User: What is the target, and what are we starting from?
Target, molybdopterin synthase sulfur carrier subunit from unclassified Euryarchaeota: MNDAGGVKITLLAFGPLAETLNWKRNELTVPHSTKIDAVLRILEIDEWKSQGLLVAINGLRCGFEAELGQGDELALLPPVSGG
Starting antibody, HC and LC variable domains: VH: QVQLVQSGAEVKKPGSSVKVSCKASGGTLKIYNISWVRQAPGQGLEWMGWILDPDIPPNYAQKFQGRVIITADESSNTAYMELNSLKSEDTAVYYCAKLRPLSSKGINSTIRLIIAIWGQGTMVTVSS VL: DIVLTQTPLSLPVSLGDQASISCRSSQSLVDSNGDNFLHWYLQKPGQSPKLLIYKASNRESGVPDRFSGSGSGTDFTLKISRVEAEDLGVYFCSQNYYPDYYTFGAGTKLELK

Predicted complex (target, then binder):
């Protein structure tokens, strides 16, 4: 349910990942304390991890085990060519 | 090519429980974003709940709250749905189904998951 | 609850006919971006449901272009331009306007006269 203890996060996609997703910014509601790993699996982009995907919460680089809270911005940062 | 292969048909007595398995196979996909839907004979479809990730609590439709337990086991790539306190009206085909995300181009849009790939179904008959 | 009402409940056809199936929602399924969270499934005899149309008008991969969906808000239509034998079965509309809440129409059985 929309109000069943969920938090709303903003997803920011960049580069080739944004092209694959066909969006640059979107929202997702997840349970409180959901890890970034779980978000990647829900979005079906967890294979990008092996391609060098980096993540940041509110502009701060972090690991995939980091937990998400209400209003967090999750940036999804694929590697760039030449890099 | 995700294939969802469910356990076989079951005949149960009222008051008992049933646990249906759903294994994802035939591809590289893991057992994430799994929904359960049932269909009574000659009737429409009822959504029962989902488990999006083994580390996230399942979400249940209100009608089944308290009677249904949905789990996933990453090591066996298998999801389960257990329905307790069975009644004759629980006689139905039970489907597991894989959800996929829907994209949206709007600012402040919310990602939704659509029921996309269905298992073959498991007939559960509840009779005395 | 969001109730979906399908009409007709039974639709007898001859092969090659056009067919039209209606789904009406008890409340609007369109969001502020113009996306309609109404989807269509086909359940062929003895088979599980298969997704045909998502977000009112988008064909799922592998679905023939004789299937088209239209409508917005509360009124939606699925059309088949030339019915083939493989199209026979029960058609369901479904909605998930709220992300974790799904309901289905009662179905429309497409069958030979």
């Amino acid at each position: 349910m929309n109000d069943a203890g969920g938090v709303k996060i903003t997803l920011l996609a960049f580069g080739p990942l944004a092209e694959t997703l066909n969006w640059k910014r979107n929202e997702l509601t997840v349970p409180h304390s959901t890890k970034i790993d779980a978000v990647l699996r829900i979005l079906e982009i967890d294979e990008w991890k092996s391609q060098g995907l980096l993540v940041a919460i509110n502009g701060l680089r972090c690991g995939f085990e980091a937990e998400l809270g209400q209003g967090d911005e999750l940036a999804l940062l694929p590697p760039v060519s030449g890099g | 090519q995700v294939q969802l292969v469910q356990s076989g048909a079951e005949v149960k007595k009222p008051g008992s429980s049933v646990k249906v398995s759903c294994k994802a196979s035939g591809g590289t996909l893991k057992i994430y974003n799994i929904s359960w839907v049932r269909q009574a004979p000659g009737q429409g479809l009822e959504w029962m709940g989902w488990i999006l990730d083994p580390d996230i609590p399942p979400n249940y439709a209100q009608k089944f709250q308290g009677r249904v337990i949905i789990t996933a086991d990453e090591s066996s790539n298998t999801a389960y749905m257990e329905l307790n306190s069975l009644k004759s009206e629980d006689t139905a085909v039970y489907y597991c189904a894989k959800l996929r995300p829907l994209s949206s181009k709007g600012i402040n849009s919310t990602i939704r998951l659509i029921i996309a790939i269905w298992g073959q179904g498991t007939m559960v008959t509840v009779s005395s | 609850d969001i109730v979906l009402t399908q009409t007709p409940l039974s639709l007898p056809v001859s092969l090659g006919d056009q067919a039209s199936i209606s789904c009406r929602s008890s409340q609007s399924l369109v969001d502020s971006n113009g996306d309609n969270f109404l989807h269509w499934y086909l359940q062929k005899p003895g088979q599980s449901p298969k997704l045909l149309i998502y977000k009112a008008s988008n064909r799922e991969s592998g679905v023939p272009d004789r299937f088209s969906g239209s409508g917005s808000g509360t009124d939606f239509t699925l059309k088949i331009s030339r019915v083939e034998a493989e199209d026979l079965g029960v058609y369901f509309c479904s909605q998930n306007y709220y992300p974790d809440y799904y309901t289905f129409g009662a179905g429309t059985k497409l069958e030979l006269k």

Advisor: Everything said here about structure or binding is computed, not observed in an experiment. Residues are numbered sequentially along each chain.

In the starting model, HC does most of the work. Its first two CDR loops meet the target around a helix: HC Tyr32 packs on target Arg41, HC Asn33 hydrogen-bonds to the backbone of target Ile42, and HC Asp53 and HC Asp55 form salt bridges with Arg41. HC Leu52 and HC Ile56 add greasy contacts with Ile42, Pro31, Thr34 and Ala38. The long third loop, CDR-H3, lies along the target strand from Arg25 to Leu28, where HC Ser109 and HC Ile111 pair backbone to backbone with Glu27. HC Ile111 also fills a pocket of Trp23, Asn26, Leu28 and Leu43. LC adds little beyond LC Asp100 against Met1.

User: Step one puts lysine in place of HC Pro101 and leucine in place of HC Lys105, both in CDR-H3. In a hypothetical where the template acquires both, which direction would binding move?

Advisor: Downward, most likely, and by a lot, so the template stays. HC Pro101 packs on target Leu43 and Glu44, while HC Lys105 only grazes Asn22. The variant has no reliable modelled placement, so its new contacts can't be read. One possible reason is that lysine's charge suits the greasy Leu43 poorly.

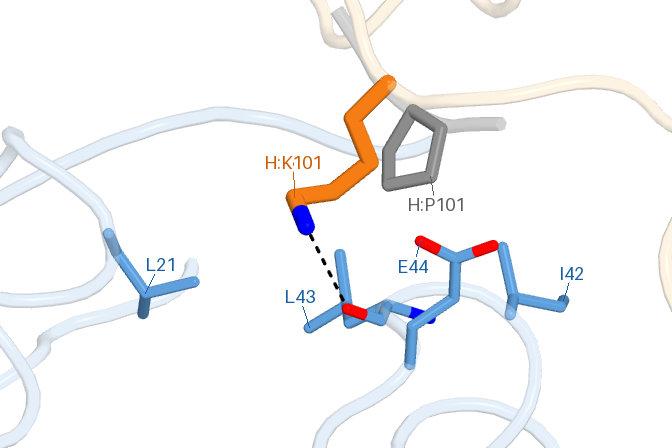
Lysine in place of HC Pro101 near target Leu43 and Glu44; old side chain gray, new one orange, target residues blue. In every panel, a dashed line is a polar contact in that particular model; the text goes by what most predictions agree on, which may be fewer bonds.

User: Next, valine in place of HC Leu99 and phenylalanine in place of HC Ile111. Do these CDR-H3 swaps strengthen how the binder holds onto the target?

Advisor: No, predicted binding gets much weaker, and the template is unchanged. HC Leu99 has only a light touch on target Glu44, but HC Ile111 sits among Trp23, Asn26, Leu28 and Leu43. Phenylalanine is bulkier and may not fit there. That is only an inference, because the variant's pose is too uncertain to show it.

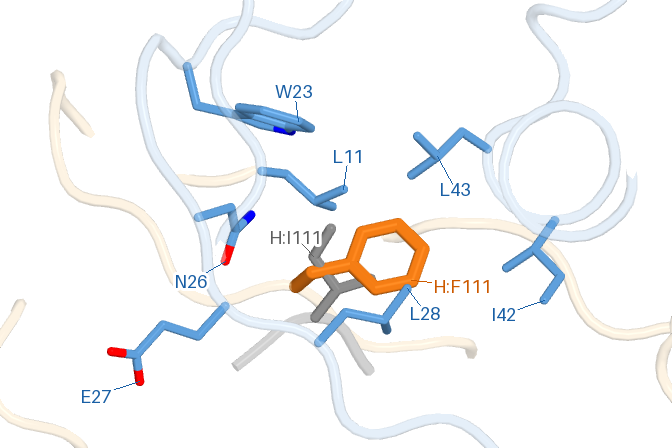
Phenylalanine in place of HC Ile111, beside target Trp23, Leu28 and Leu43.

User: Step three goes to CDR-H1: isoleucine in place of HC Thr28 and phenylalanine in place of HC Asn33. What happens to binding of the target when the binder carries them?

Advisor: Binding probably deteriorates, again by a large margin, and neither swap is kept. HC Thr28 has no lasting contact to lose. HC Asn33 hydrogen-bonds through its side chain to the backbone of target Ile42, which phenylalanine cannot do. That loss may matter, though the model gives no dependable pose for the variant.

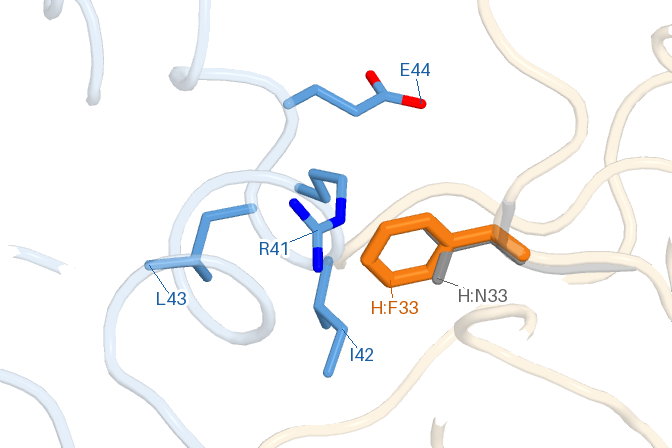
Phenylalanine in place of HC Asn33, laid onto the earlier design's pose near target Arg41 and Ile42.

User: Now tryptophan in place of HC Tyr32 in CDR-H1, with valine in place of HC Leu113 in CDR-H3. Is this variant going to bind the target worse?

Advisor: Yes, worse, by prediction, so the template holds. Tryptophan still packs on target Arg41, as tyrosine did. Valine loses leucine's slight touch on Ile42. Elsewhere, the hydrogen bonds from HC Asn33 to Ile42's backbone and from HC Asn108 to Arg25 disappear, which may outweigh a new LC Asp100 contact with Asn2. The two swaps can't be separated.

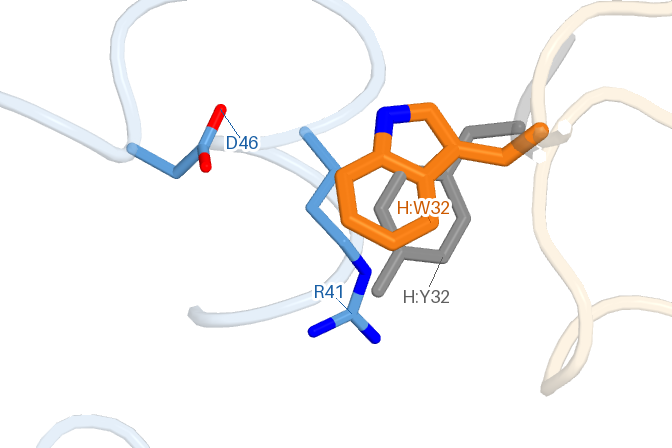
Tryptophan in place of HC Tyr32, with target Arg41 and Asp46.

User: Step five pairs valine in place of HC Thr28 with asparagine in place of LC Asp100, in CDR-L3. In a hypothetical where the template acquires both, where does binding go?

Advisor: Probably nowhere; it stays flat, and the template doesn't change. HC position 28 has no steady target contact before or after. LC Asp100 packs on target Met1, and asparagine lets that go. The predicted cost is negligible, which suggests this LC contact contributes little.

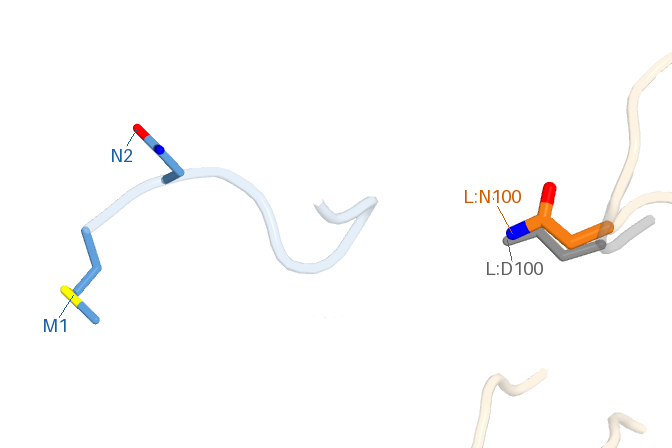
Asparagine in place of LC Asp100, near target Met1 and Asn2.

User: What about lysine in place of HC Leu99 together with valine in place of HC Leu113? Do they strengthen the binder's hold?

Advisor: No, binding is predicted to get far weaker, and both are dropped. Each new side chain keeps the same faint contact as the old one, with target Glu44 and Ile42 respectively. But the whole pose shifts. HC Arg100 gains a salt bridge with Glu44, while HC Asn33 loses its hydrogen bond to Ile42's backbone and HC Asp53 and HC Ile56 come off Ala38. Those losses may explain the drop; which swap causes the shift is unclear.

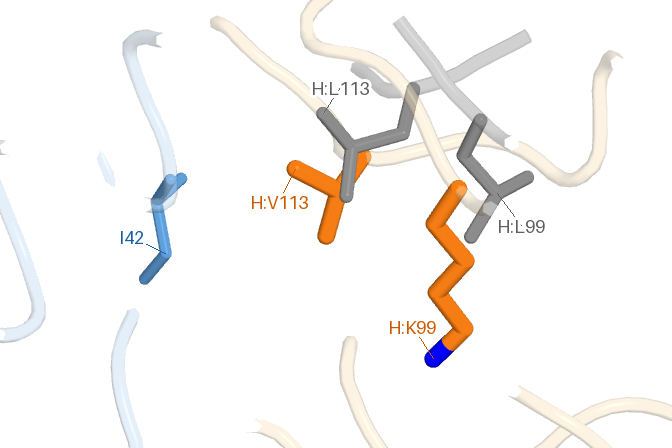
Lysine in place of HC Leu99 and valine in place of HC Leu113, with target Ile42.

User: Step seven has phenylalanine in place of HC Tyr32 and methionine in place of HC Thr110, in CDR-H3. What happens to binding of the target?

Advisor: Binding probably deteriorates, so the template remains as it was. The contacts hardly explain it: phenylalanine still packs on target Arg41, and methionine touches Asn26 and Glu27 as lightly as threonine did.

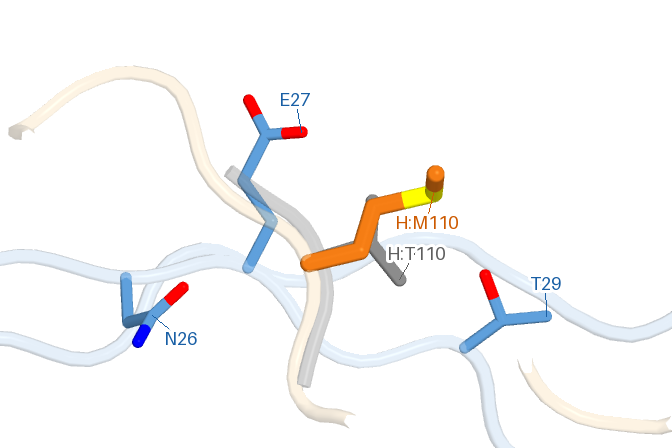
Methionine in place of HC Thr110, near target Asn26, Glu27 and Thr29.

User: Keep phenylalanine in place of HC Tyr32, but pair it with lysine in place of HC Asn108. Is that variant going to bind the target worse?

Advisor: No, about equally, according to the prediction, and the template is kept. Phenylalanine packs on target Arg41 once more, so losing tyrosine's hydroxyl need not be costly. HC Asn108 gives up its hydrogen bond to Arg25, and lysine, which shares arginine's positive charge, makes only glancing contact there. A new hydrogen bond from HC Ser104 to Asn26 may compensate.

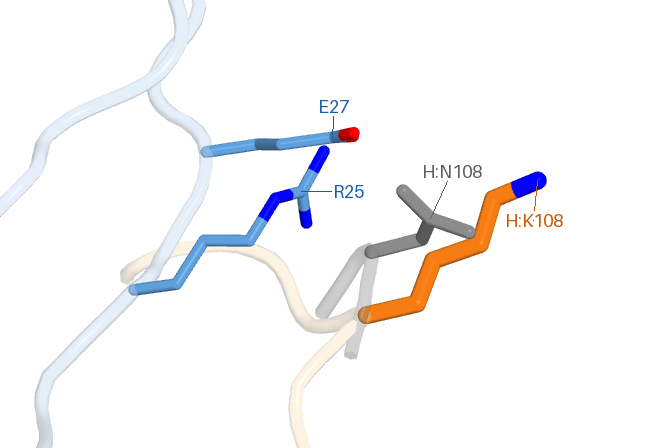
Lysine in place of HC Asn108, beside target Arg25 and Glu27.

User: Then leucine in place of HC Lys105 and tyrosine in place of HC Thr110. In a hypothetical where the template acquires these, which direction would binding move?

Advisor: Downward, most likely, so neither is adopted. Leucine loses the slight contact with target Asn22, while tyrosine gains packing on Glu27. The added contact doesn't translate into better predicted binding, and the contact list doesn't say why.

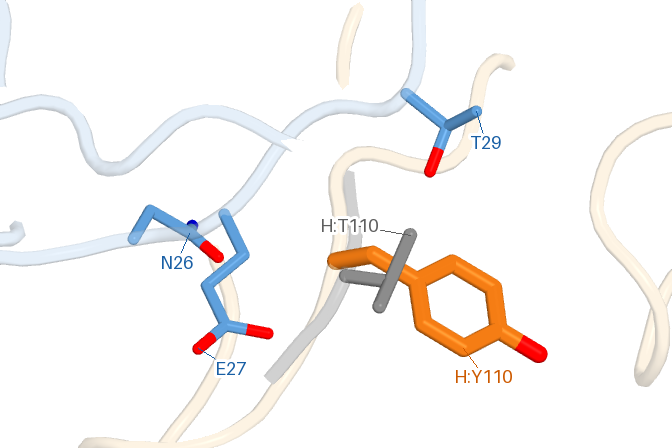
Tyrosine in place of HC Thr110, near target Asn26, Glu27 and Thr29.

User: Step ten trims a side chain in CDR-H2, with valine in place of HC Ile56, and puts arginine in place of HC Lys105. Do these swaps strengthen the hold?

Advisor: No, predicted binding stays roughly where it was, and so does the template. HC Ile56 packs on target Pro31, Thr34 and Ala38; the smaller valine keeps only Pro31. Arginine preserves lysine's charge but loses the faint touch on Asn22. This edge seems to tolerate some trimming.

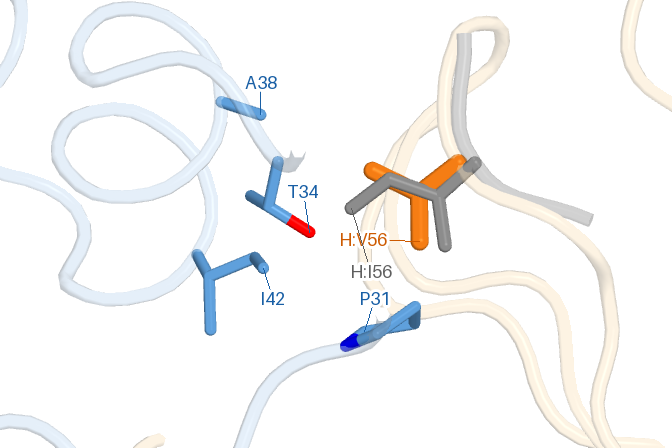
Valine in place of HC Ile56, with target Pro31, Thr34 and Ala38.

User: Back to HC Asn33: tyrosine in its place, plus phenylalanine in place of HC Asn59 in CDR-H2. What happens to binding?

Advisor: Binding probably deteriorates sharply, and the template is untouched. HC Asn33 starts with its hydrogen bond to target Ile42's backbone, and HC Asn59 barely meets Met1. The variant has no trustworthy pose. Tyrosine is polar but much larger than asparagine, so size may be the problem at position 33.

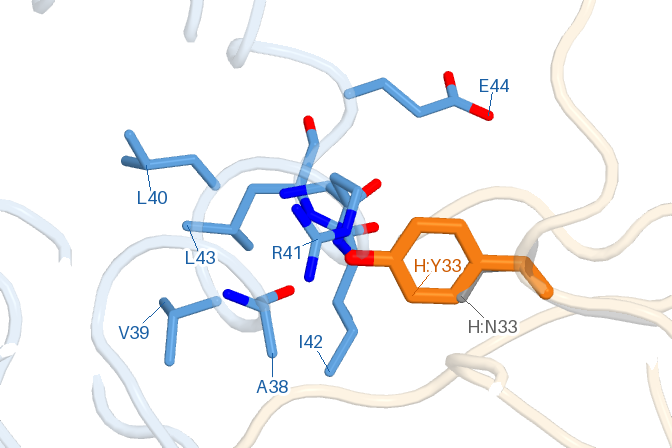
Tyrosine in place of HC Asn33, laid onto the earlier design's pose near target Arg41 and Ile42.

User: Step twelve is methionine in place of HC Leu99 and glycine in place of HC Ser109. Is this variant going to bind the target worse?

Advisor: No, better, by prediction, and both swaps join the template. Methionine touches target Glu44 as lightly as leucine did. Glycine has no side chain to keep serine's hydrogen bond to Asn26, but its backbone still pairs with Glu27. The listed contacts don't account for the gain, and the swaps aren't tested apart.

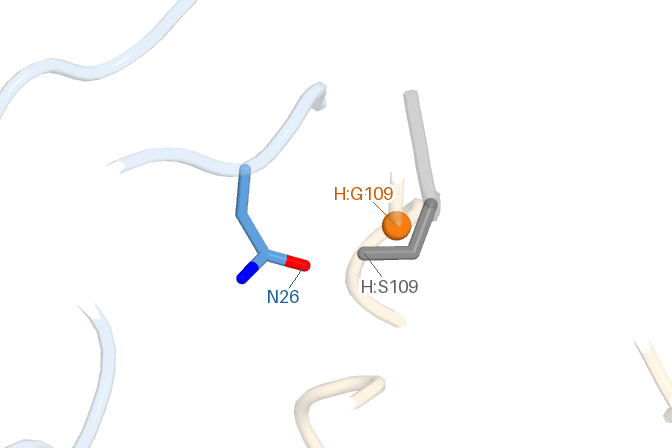
Glycine in place of HC Ser109, near target Asn26.

User: From that template, try histidine in place of HC Tyr32 and lysine in place of the new HC Gly109. Which direction would binding move?

Advisor: Downward, most likely, so HC Tyr32 and HC Gly109 stay. Histidine actually gains hydrogen bonds, to target Arg41's backbone and to Glu44. Lysine, however, loses the backbone pairing with Glu27 and places a positive charge near Arg25. That repulsion may outweigh the gains.

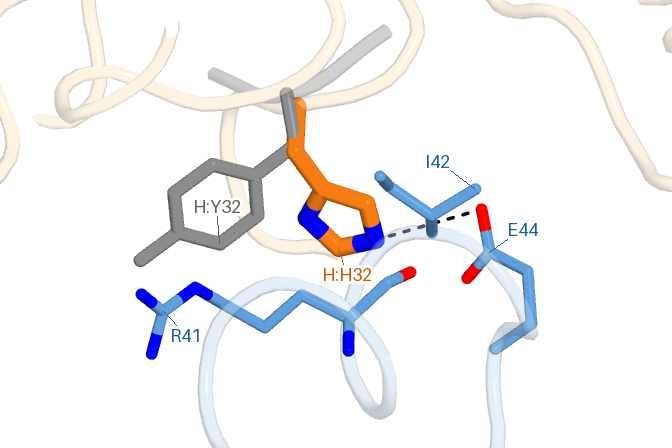
Histidine in place of HC Tyr32, with target Arg41, Ile42 and Glu44.

User: Step fourteen stays in CDR-H3, with lysine in place of HC Gly106 and valine in place of HC Ile107. Do these strengthen how the binder holds on?

Advisor: Yes, predicted binding strengthens, and both are carried forward. The contacts don't show why: lysine brushes target Arg25 much as glycine did, and position 107 loses its backbone hydrogen bond to Arg25.

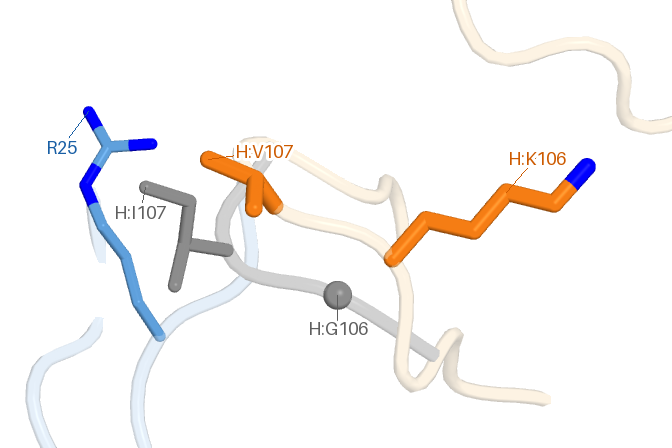
Lysine in place of HC Gly106 and valine in place of HC Ile107, near target Arg25.

User: Now tyrosine in place of HC Ser103, and valine in place of LC Pro99 in CDR-L3. What happens to binding when the binder carries them?

Advisor: Binding probably stays level, and the template is retained. HC Ser103 hydrogen-bonds to and packs on target Trp23. Tyrosine packs on Leu21 and Trp23 and hydrogen-bonds to Leu43's backbone. LC Val99 packs on Thr29, just as proline did. More contact at position 103 brings no predicted benefit here.

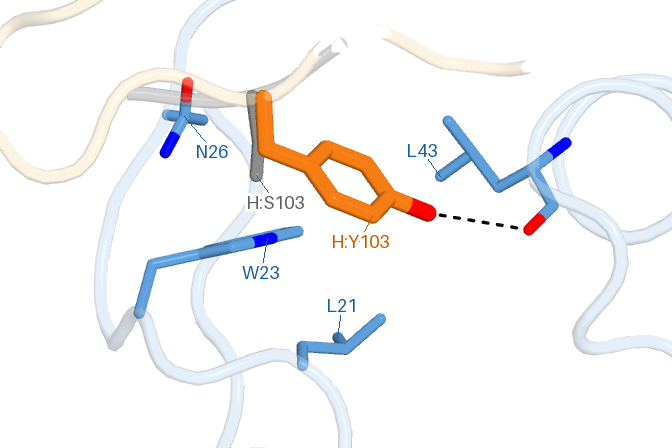
Tyrosine in place of HC Ser103, near target Leu21, Trp23 and Leu43.

User: Step sixteen puts arginine in place of HC Tyr32 and asparagine in place of LC Asp100. Is this variant going to bind worse?

Advisor: No, better, the prediction says, and both swaps enter the template. Arginine still packs on target Arg41 and adds a salt bridge with Asp46, an attraction of opposite charges that may drive the gain. HC Asp53 loses its packing on Ala38, and HC Pro101 its packing on Glu44. LC Asp100 was only skimming Asn2, and asparagine makes no steady contact.

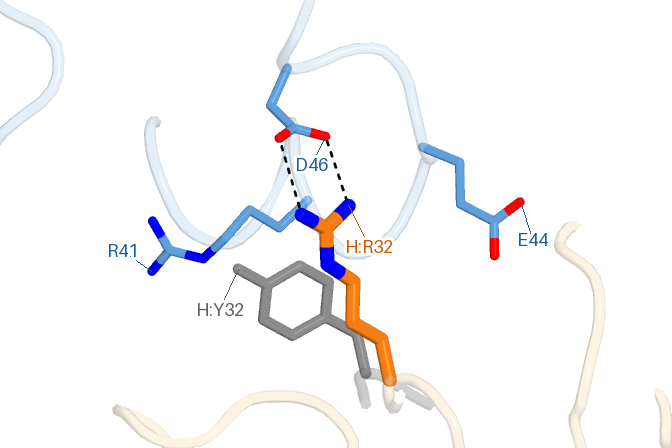
Arginine in place of HC Tyr32, with target Arg41, Glu44 and Asp46.

User: Last, glutamine in place of the new HC Arg32, and phenylalanine in place of HC Leu52 in CDR-H2. Which direction would binding move?

Advisor: Downward, most likely, and steeply, so the step-sixteen template stands. Glutamine hydrogen-bonds to target Arg41 but, being uncharged, cannot keep the salt bridge with Asp46. Phenylalanine packs on Val30, Pro31 and Ile42, yet HC Asp55 loses its salt bridge with Arg41. Losing two charge pairs may explain the fall, though the swaps' shares are unknown.

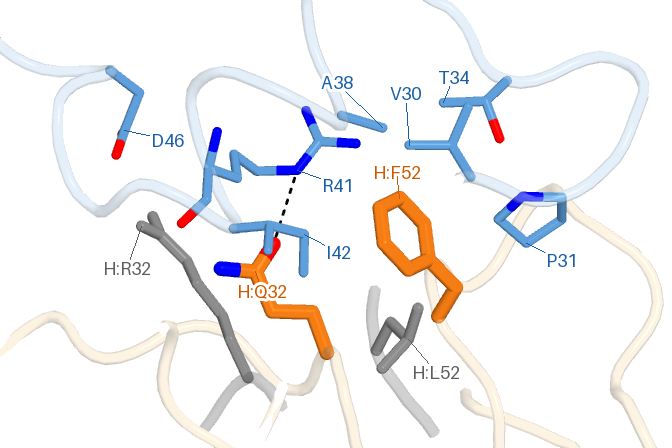
Glutamine in place of HC Arg32 and phenylalanine in place of HC Leu52, with target Arg41, Ile42 and Asp46.

User: So which design finishes best?

Advisor: The one from step sixteen, predicted to bind far better than the start. It carries HC Arg32, Met99, Lys106, Val107 and Gly109, plus LC Asn100.
Final antibody, HC and LC variable domains: VH: QVQLVQSGAEVKKPGSSVKVSCKASGGTLKIRNISWVRQAPGQGLEWMGWILDPDIPPNYAQKFQGRVIITADESSNTAYMELNSLKSEDTAVYYCAKMRPLSSKKVNGTIRLIIAIWGQGTMVTVSS VL: DIVLTQTPLSLPVSLGDQASISCRSSQSLVDSNGDNFLHWYLQKPGQSPKLLIYKASNRESGVPDRFSGSGSGTDFTLKISRVEAEDLGVYFCSQNYYPNYYTFGAGTKLELK

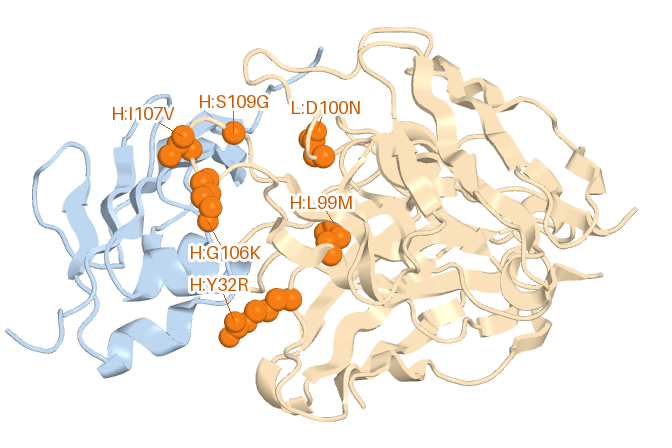
The whole final complex, target pale blue and binder pale orange, with side chains that differ from the start as orange spheres.

User: What does this target want from a binder?

Advisor: The predictions favor charge matched to the target's helix. Acids at HC 53 and 55 pair with target Arg41, and a base at HC 32 can reach Asp46. Aromatic residues at HC 32 also pack on Arg41, but none tried there improves the prediction.

At HC 33, they favor keeping the compact, polar asparagine: both large aromatic replacements come with steep losses, though each has a partner swap. Greasy side chains suit HC 52, 56, 101 and 111, which face Pro31, Ile42, Leu43 and the Trp23 pocket. Valine seems tolerable at 56, while lysine at 101 and phenylalanine at 52 or 111 appear only in variants that fall badly.

Along the Arg25 to Glu27 strand, backbone pairing matters more than reach. Glycine at HC 109 fits a better design; lysine there loses the pairing and sits near Arg25. Yet lysine at HC 106 belongs to an improved pair, so positive charge isn't excluded throughout the loop. Bulkier side chains at HC 110 accompany losses both times, and extra contact at HC 103 earns nothing visible. LC 100 tolerates losing its acid. Since nearly every step pairs two swaps, these are leanings to test one at a time, not rules.